Shaping an antibody Fv against a DUF306 protein from Devosia

The target is a DUF306 domain-containing protein from an unclassified Devosia bacterium, and the sequence used here may represent a single domain of it. The binding site consists of a loop and the helical stretch that follows it.

Target sequence: MSLRSLPLVCLLAIATASPAFAGGSLLYGNWALEELRDGVVTPGVRTTLQVEPDGRASGSGGCNSFGGGVTINDNALQFTDIAWTEMACEPATMAQEASFFAVLAATVKFHAEPGVLVLIDSAGSKLATLRAL

The binder is an antibody Fv, made of heavy-chain (HC) and light-chain (LC) variable domains.

Starting design: VH: DVQLQESGPSLVKPSQTLSLTCSVTGDSISRKYWSWIRKFPGNRLEYMGYVDYDGDTYYNPSLKSRISITRDTSKNQYYLDLNSVTTEDTATYYCANHNFYYWGQGTLVTVSA VL: DIVLTQSPATLSVTPGNSVSLSCRASQSGLSAIHWYQQKSHESPRLLIKYNAFRMSGIPSRFSGSGSGTDFTLSINSVETEDFGMYFCQQMDGYLYTFGGGTKLEIK

Folding the sequences together gives this model.
Amino acid sequence: MSLRSLPLVCLLAIATASPAFAGGSLLYGNWALEELRDGVVTPGVRTTLQVEPDGRASGSGGCNSFGGGVTINDNALQFTDIAWTEMACEPATMAQEASFFAVLAATVKFHAEPGVLVLIDSAGSKLATLRAL
Amino acid sequence: DVQLQESGPSLVKPSQTLSLTCSVTGDSISRKYWSWIRKFPGNRLEYMGYVDYDGDTYYNPSLKSRISITRDTSKNQYYLDLNSVTTEDTATYYCANHNFYYWGQGTLVTVSA
Amino acid sequence: DIVLTQSPATLSVTPGNSVSLSCRASQSGLSAIHWYQQKSHESPRLLIKYNAFRMSGIPSRFSGSGSGTDFTLSINSVETEDFGMYFCQQMDGYLYTFGGGTKLEIK
């Protein structure tokens, strides 16, 4: 009922069905936010996203950590059951975090190349660009 | 659970200072931003300002010369002082935490001669 | 100052019908929009955070959408408990700005 700080489930403790040969999506990995369509990326504010093959997503919005799920089908991508901690930070950090969480909520597709992840909305417009860590 | 509760007078005369207290339980005011918001009789909400985890404040420019937000971390309380009130300051006053998930119940303050 | 313009100011609807409430920001490139419901004699209740994330315990008939400067709160099949005020909110630099509100009332 009430929104609160939620404990982040440790995704690394879950036994994944990783294939014996890793031919997985370029989507899976650790990413750092580089560019926002609707928002400012502030120097020194670190926003990250980790996408696991087992359908878990986690990272930091800049101030708060977050975690949840992701559904993936070809280039379709939807973040599900995202929850975040409830810390307060500097206003510029909070603004970047809010913009990034809005990106997660609006994402329906992605495009991935080696080292680059682009999150895309239902209109086909780029929401954010992330770089591999 | 975090709970916030406003307290203070329900009636203030014009030109006086409106002073309210927000009592917080379930969280420490030294870790987060803590806000004051008011709702006018026409259902318009106005963000008044906050005090942050370092005790620094930010105020709505429309109120900047009249508003003061302070805190007492030992009592886990923060305060609103609004100077030189007029009948236009009649509103329901709310305290709220930084993400606006938790609000007090609100207290109606009427400014009347 | 950022201005959030909500329209319409009053929306009359028969229960069971669907509605959309508009919030327009005077500038783009700021933080995300959040949506609140306030019923008579109650404190505001957070419904939608970050444009489209529905808060825990909020019925699925509520949804948020939009980006840039144009944002929408949609209510599918309005129920009698949904009548009241709806506000959007955005961070404006170091402060927060609320929209003027939309009153949802029975037709």

Numbering runs sequentially along each chain and follows no antibody convention. Binder residues carry the prefix HC or LC, and residues without a prefix belong to the target. Every structure and every effect on binding described here comes from computation, not from experiment.

The target loop presents I82, W84, E86, M87, A88, C89 and E90. The helical stretch, from P91 to A105, offers a largely nonpolar surface rich in alanine. In the starting design the heavy chain meets the loop: HC Y33 lies against A88, HC H98 and HC N99 hydrogen bond to E86, and HC Y53 hydrogen bonds to E90. The light chain covers W84 and the helical surface, chiefly through LC Y50 and LC F53, while LC M91 rests on A95 and LC Y94 on P91.

Introducing LC Y94R into the starting design greatly decreases its predicted affinity for the target. The tyrosine, in CDR-L3, packs against P91, and an aromatic face is a good partner for a proline ring. Arginine replaces that face with a flexible, charged chain. The variant cannot be placed on the target with confidence, so its contacts are unknown, but loss of the ring is a plausible cause. The starting design remains the best so far.

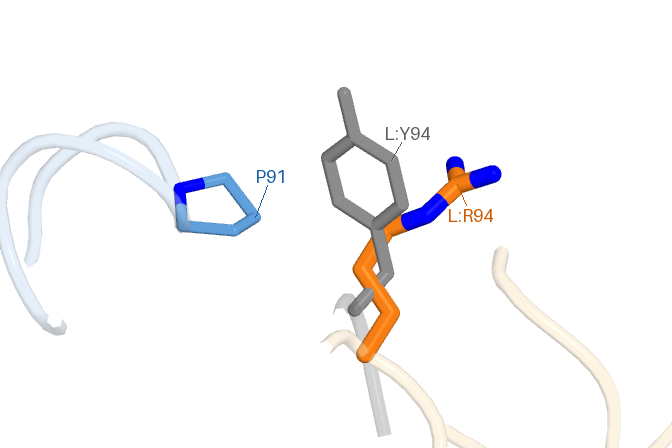
LC Y94R laid onto the earlier design's pose near P91, with the old side chain in gray, the new one in orange and target residues in blue. In every panel, a dashed line is a polar contact in that particular model; the description keeps to bonds found in a majority of the models.

Under LC Y94F, predicted affinity for the target goes down. Phenylalanine lacks only the hydroxyl of tyrosine and still packs against P91, but nearby LC M91 loses its contact with A95. The hydroxyl has no evident hydrogen-bond partner on the target, so the contacts explain the decline only in part. An aromatic ring alone appears insufficient here, and tyrosine is retained.

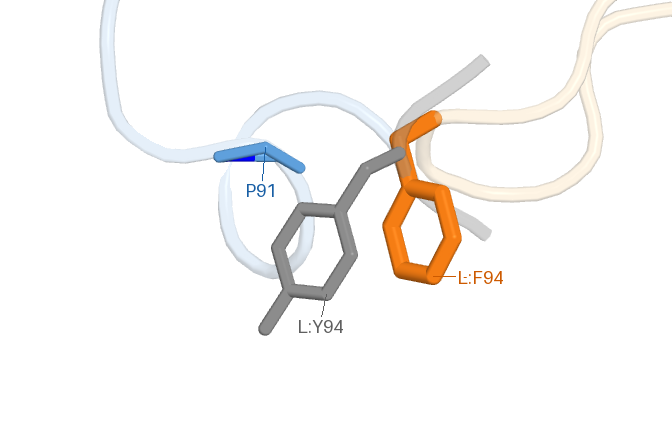
LC Y94F beside target residue P91.

The modelled interaction between the target and the LC L30G variant benefits from the substitution. The leucine, in CDR-L1, only grazes S99, whereas glycine forms a hydrogen bond to it through the backbone. Removing a bulky side chain that contributes little may let the main chain approach this small polar residue.

The interface also adjusts further away. HC Y33 gains contact with M87 and shifts its hydrogen bond from the backbone of C89 to that of A88, and HC N99 now packs against E86. Meanwhile HC H98 loses its packing on A88, and LC F53 its packing on F101. The gain may therefore reflect more than the new bond to S99. LC L30G is carried forward.

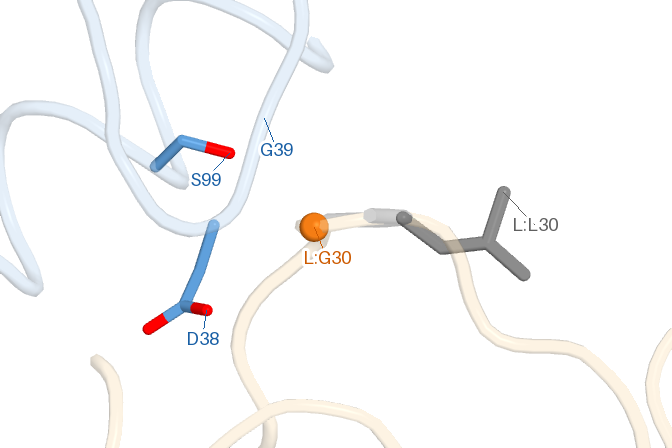
LC L30G with target residues D38, G39 and S99.

With HC N99G added, predicted target binding is greatly enhanced. The asparagine, in CDR-H3, both hydrogen bonds to E86 and packs against it, while glycine makes only faint contact. However, HC Y101 now packs against E86 and forms a hydrogen bond to W84. A reasonable inference is that removing the side chain lets CDR-H3 settle in a way that brings this tyrosine into play. A residue can thus make a respectable hydrogen bond and still be worth replacing. The best design so far now carries LC L30G and HC N99G.

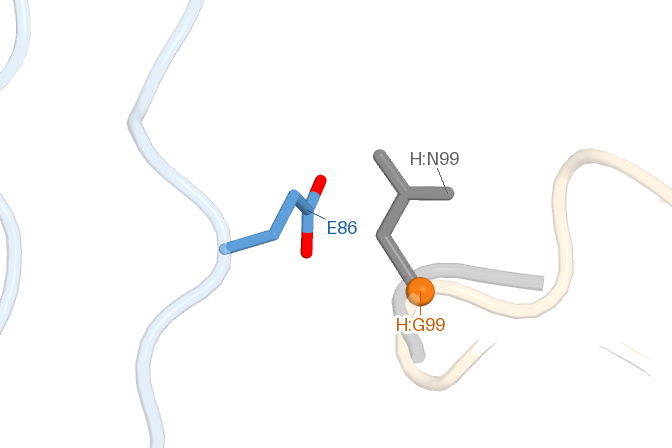
HC N99G beside target residue E86.

Introduced into this design, LC G93V gives a predicted affinity that is severely compromised. The glycine, in CDR-L3, just brushes P91. Valine makes new contacts with A92 and A95, but LC M91 loses A95, and LC A52 loses the contact it has by now made with A105. The branched side chain probably props the light chain away from the helical surface, gaining local packing at the expense of the wider fit. Glycine stays.

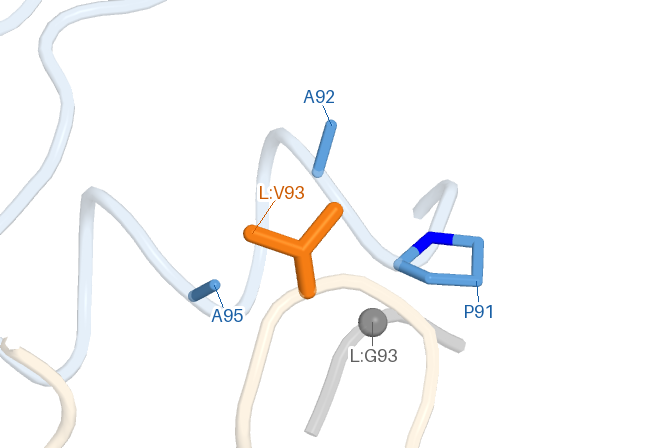
LC G93V with P91, A92 and A95, the old binder laid onto the new pose.

Grafting HC G99I onto the best design so far is predicted to loosen its grip on the target considerably. Isoleucine packs against E86, which glycine scarcely reaches, but HC Y101 loses both its packing on E86 and its hydrogen bond to W84. LC A52 also parts from A105. The contacts that arrived with glycine disappear again, suggesting that a hydrocarbon chain of this size beside the glutamate is a poor exchange for them. The substitution is dropped.

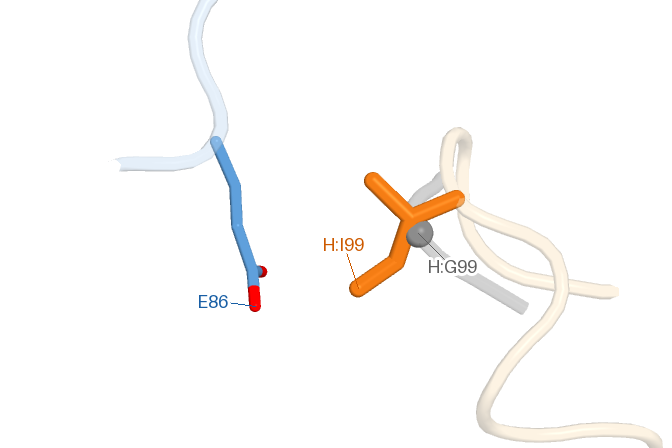
HC G99I beside target residue E86.

Introducing LC Y50M sharply decreases the computed affinity. This CDR-L2 tyrosine lies against W84, A98, F101 and A102, bridging the loop and the helical surface. Methionine is hydrophobic, but it has no rigid, flat face to set against the tryptophan and phenylalanine. No reliable pose emerges for the variant, so this explanation rests on the contacts of the tyrosine, which is kept.

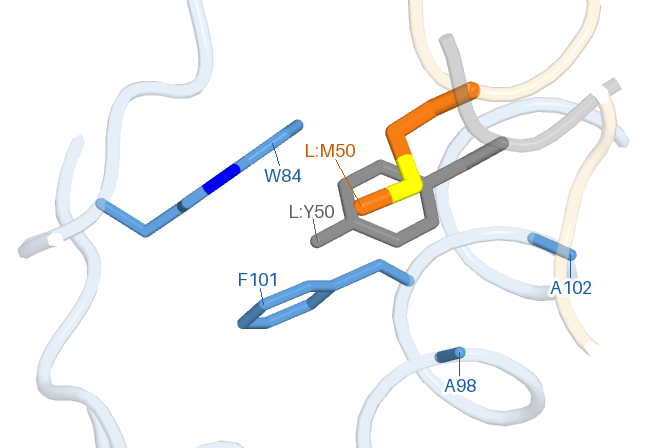
LC Y50M with target residues W84, A98, F101 and A102.

Under LC Y50W, predicted affinity goes down steeply. Tryptophan preserves aromatic character, but the modelling again fails to settle on a binding arrangement. Its larger ring system may not fit the space that tyrosine occupies among W84, A98, F101 and A102, and it also lacks the hydroxyl. The position seems to depend on shape as well as chemical class, and the best design so far is unchanged.

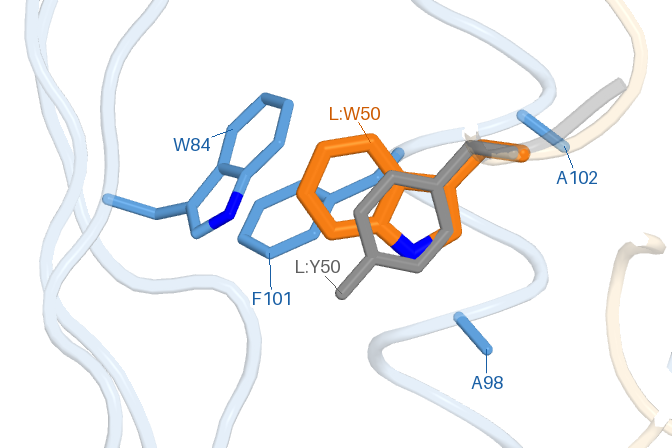
LC Y50W laid onto the earlier design's pose, with W84, A98, F101 and A102.

The predicted interaction between the target and the HC Y33V variant improves. The tyrosine, in CDR-H1, packs against M87 and A88 and hydrogen bonds to the backbone of A88, whereas valine makes only glancing contact with E86 and A88. The vacated role passes to HC Y53, which now packs against M87 and bonds to the same backbone. On the light chain, LC F53 gains contact with F79. The smaller residue may allow the target loop to sit more comfortably against CDR-H2. HC Y33V joins the two glycine substitutions in the best design so far.

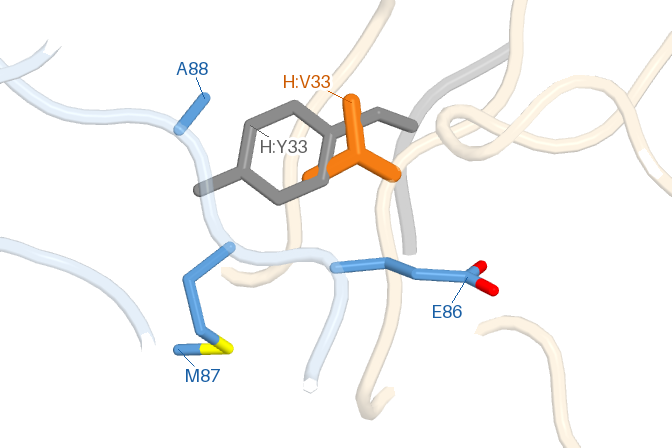
HC Y33V with target residues E86, M87 and A88.

In mutant LC Y50V, predicted target binding is greatly diminished. Valine is short and branched, and is unlikely to span the distance from W84 to A98, F101 and A102 as tyrosine does. Its pose, too, is uncertain. With flexible, larger and smaller replacements all faring badly, the fit of tyrosine here appears quite specific, and it is retained.

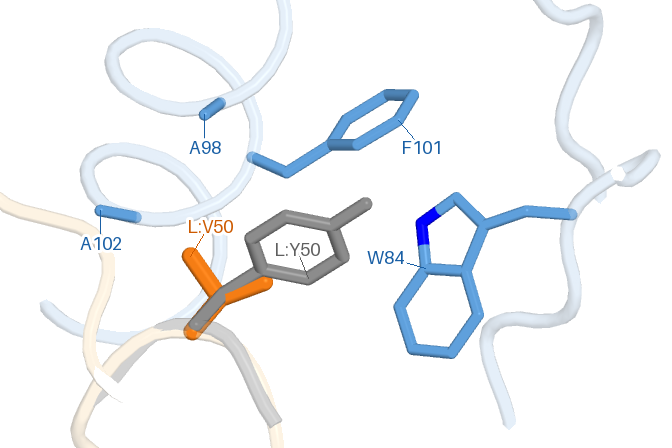
LC Y50V laid onto the earlier design's pose, with W84, A98, F101 and A102.

Introduced into the best design so far, HC H98L gives a predicted affinity that is essentially conserved. At this stage the CDR-H3 histidine only skims E86, M87 and A88. Leucine packs against A88, a chemically suitable partner, but the added contact brings no clear advantage. The position seems to bear little load in this arrangement, and the substitution is not adopted.

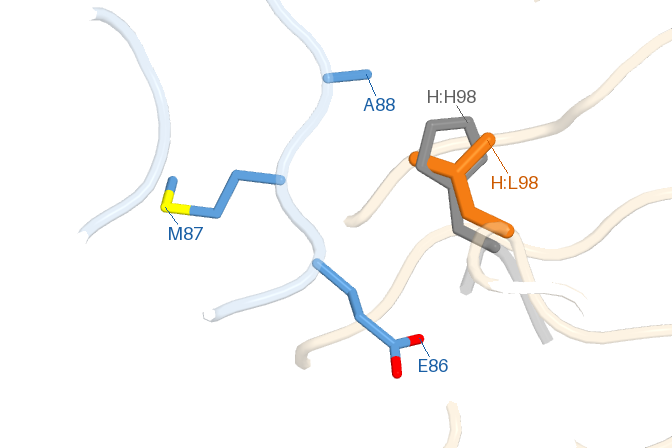
HC H98L with target residues E86, M87 and A88.

Grafting HC G99V onto the best design so far leaves its modelled grip on the target about the same. Glycine by now hydrogen bonds to E86 through its backbone, and valine trades that bond for packing against E86. HC Y101 loses its packing on E86, LC F53 loses F79, and LC M55 loses W84. The contacts do not make clear why these losses are tolerated when isoleucine was so costly. Valine is smaller, and it is also tested with HC Y33V present, so either difference could matter. Glycine is kept.

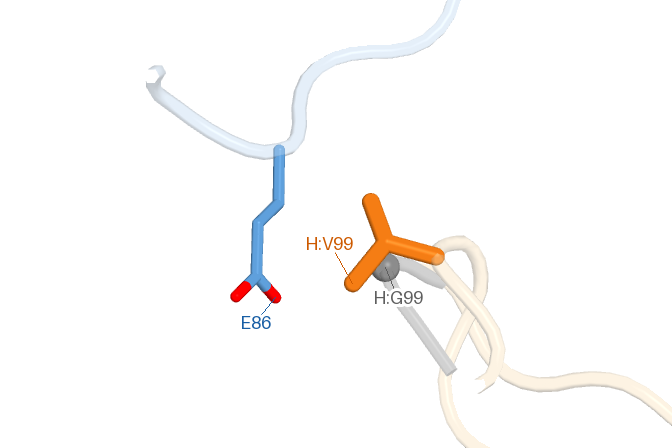
HC G99V beside target residue E86.

Introducing LC A52P causes a large decrease in predicted affinity. The alanine, in CDR-L2, meets A105 methyl to methyl, and the proline variant yields no dependable pose. Proline restricts the backbone and removes an amide hydrogen, which could distort the short turn that positions LC Y50 and LC F53. Alanine remains.

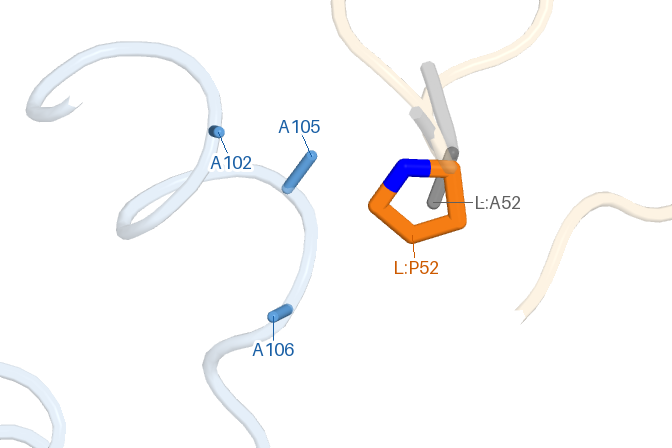
LC A52P laid onto the earlier design's pose, with A102, A105 and A106.

Under HC Y53I, predicted affinity holds roughly steady. The CDR-H2 tyrosine packs against M87 and hydrogen bonds to the backbone of A88, while isoleucine keeps only the packing. Nonpolar contact with the methionine therefore appears sufficient, and the hydrogen bond acquired with HC Y33V is unlikely to be the whole reason for that earlier gain. With no clear improvement, tyrosine stays.

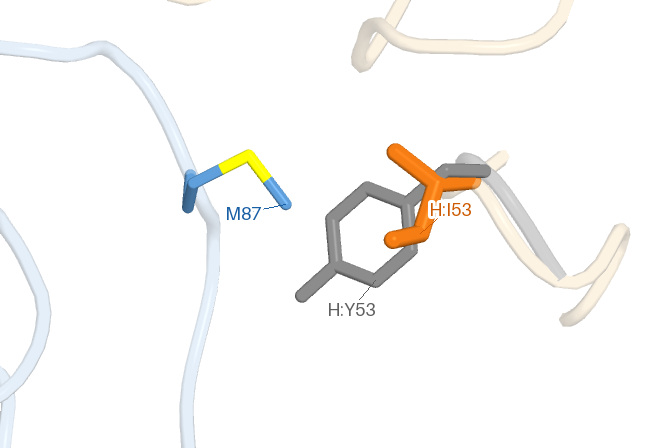
HC Y53I beside M87, the old binder laid onto the new pose.

The best design overall combines HC Y33V/N99G with LC L30G. It is predicted to bind far better than the starting design, and its interface is modelled with confidence.

Final design: VH: DVQLQESGPSLVKPSQTLSLTCSVTGDSISRKVWSWIRKFPGNRLEYMGYVDYDGDTYYNPSLKSRISITRDTSKNQYYLDLNSVTTEDTATYYCANHGFYYWGQGTLVTVSA VL: DIVLTQSPATLSVTPGNSVSLSCRASQSGGSAIHWYQQKSHESPRLLIKYNAFRMSGIPSRFSGSGSGTDFTLSINSVETEDFGMYFCQQMDGYLYTFGGGTKLEIK

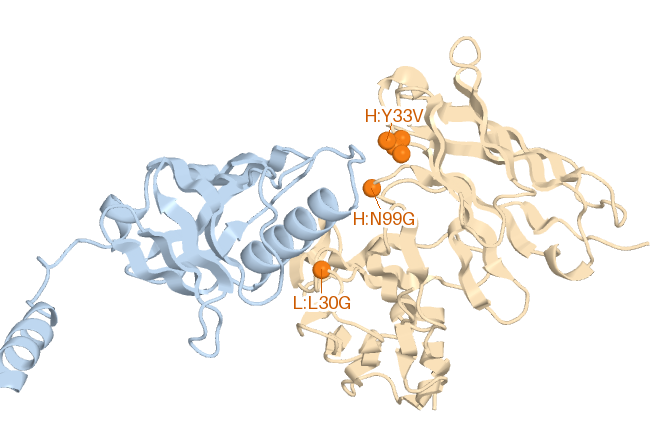
The whole final complex, with the target in pale blue, the binder in pale orange and the side chains that differ from the start as orange spheres.

For this target, the predictions favor a closely fitted CDR-L2 over W84 and the helical surface. Tyrosine at LC 50 is preferred to every replacement tried, and alanine suits LC 52 opposite A105. LC F53 spreads across F79, I82, W84, L104 and A105, while LC K49 and LC M55 flank W84, although these positions were not varied. Near P91, tyrosine is favored at LC 94 and glycine at LC 93, with LC M91 resting on M94 and A95.

Elsewhere the predictions favor small residues, each accepted substitution having shortened a side chain. Glycine at LC 30 and at HC 99 offers its backbone to S99 and E86 respectively, and HC N97 and HC Y101 also engage E86. Valine at HC 33 goes with contact between M87 and HC 53, where either tyrosine or isoleucine serves. Leucine at HC 98 and valine at HC 99 are tolerated without gain. The changes to avoid are methionine, tryptophan or valine at LC 50, proline at LC 52, valine at LC 93, arginine or phenylalanine at LC 94, and isoleucine at HC 99. A new contact is expected to help only when the surrounding interface does not pay for it.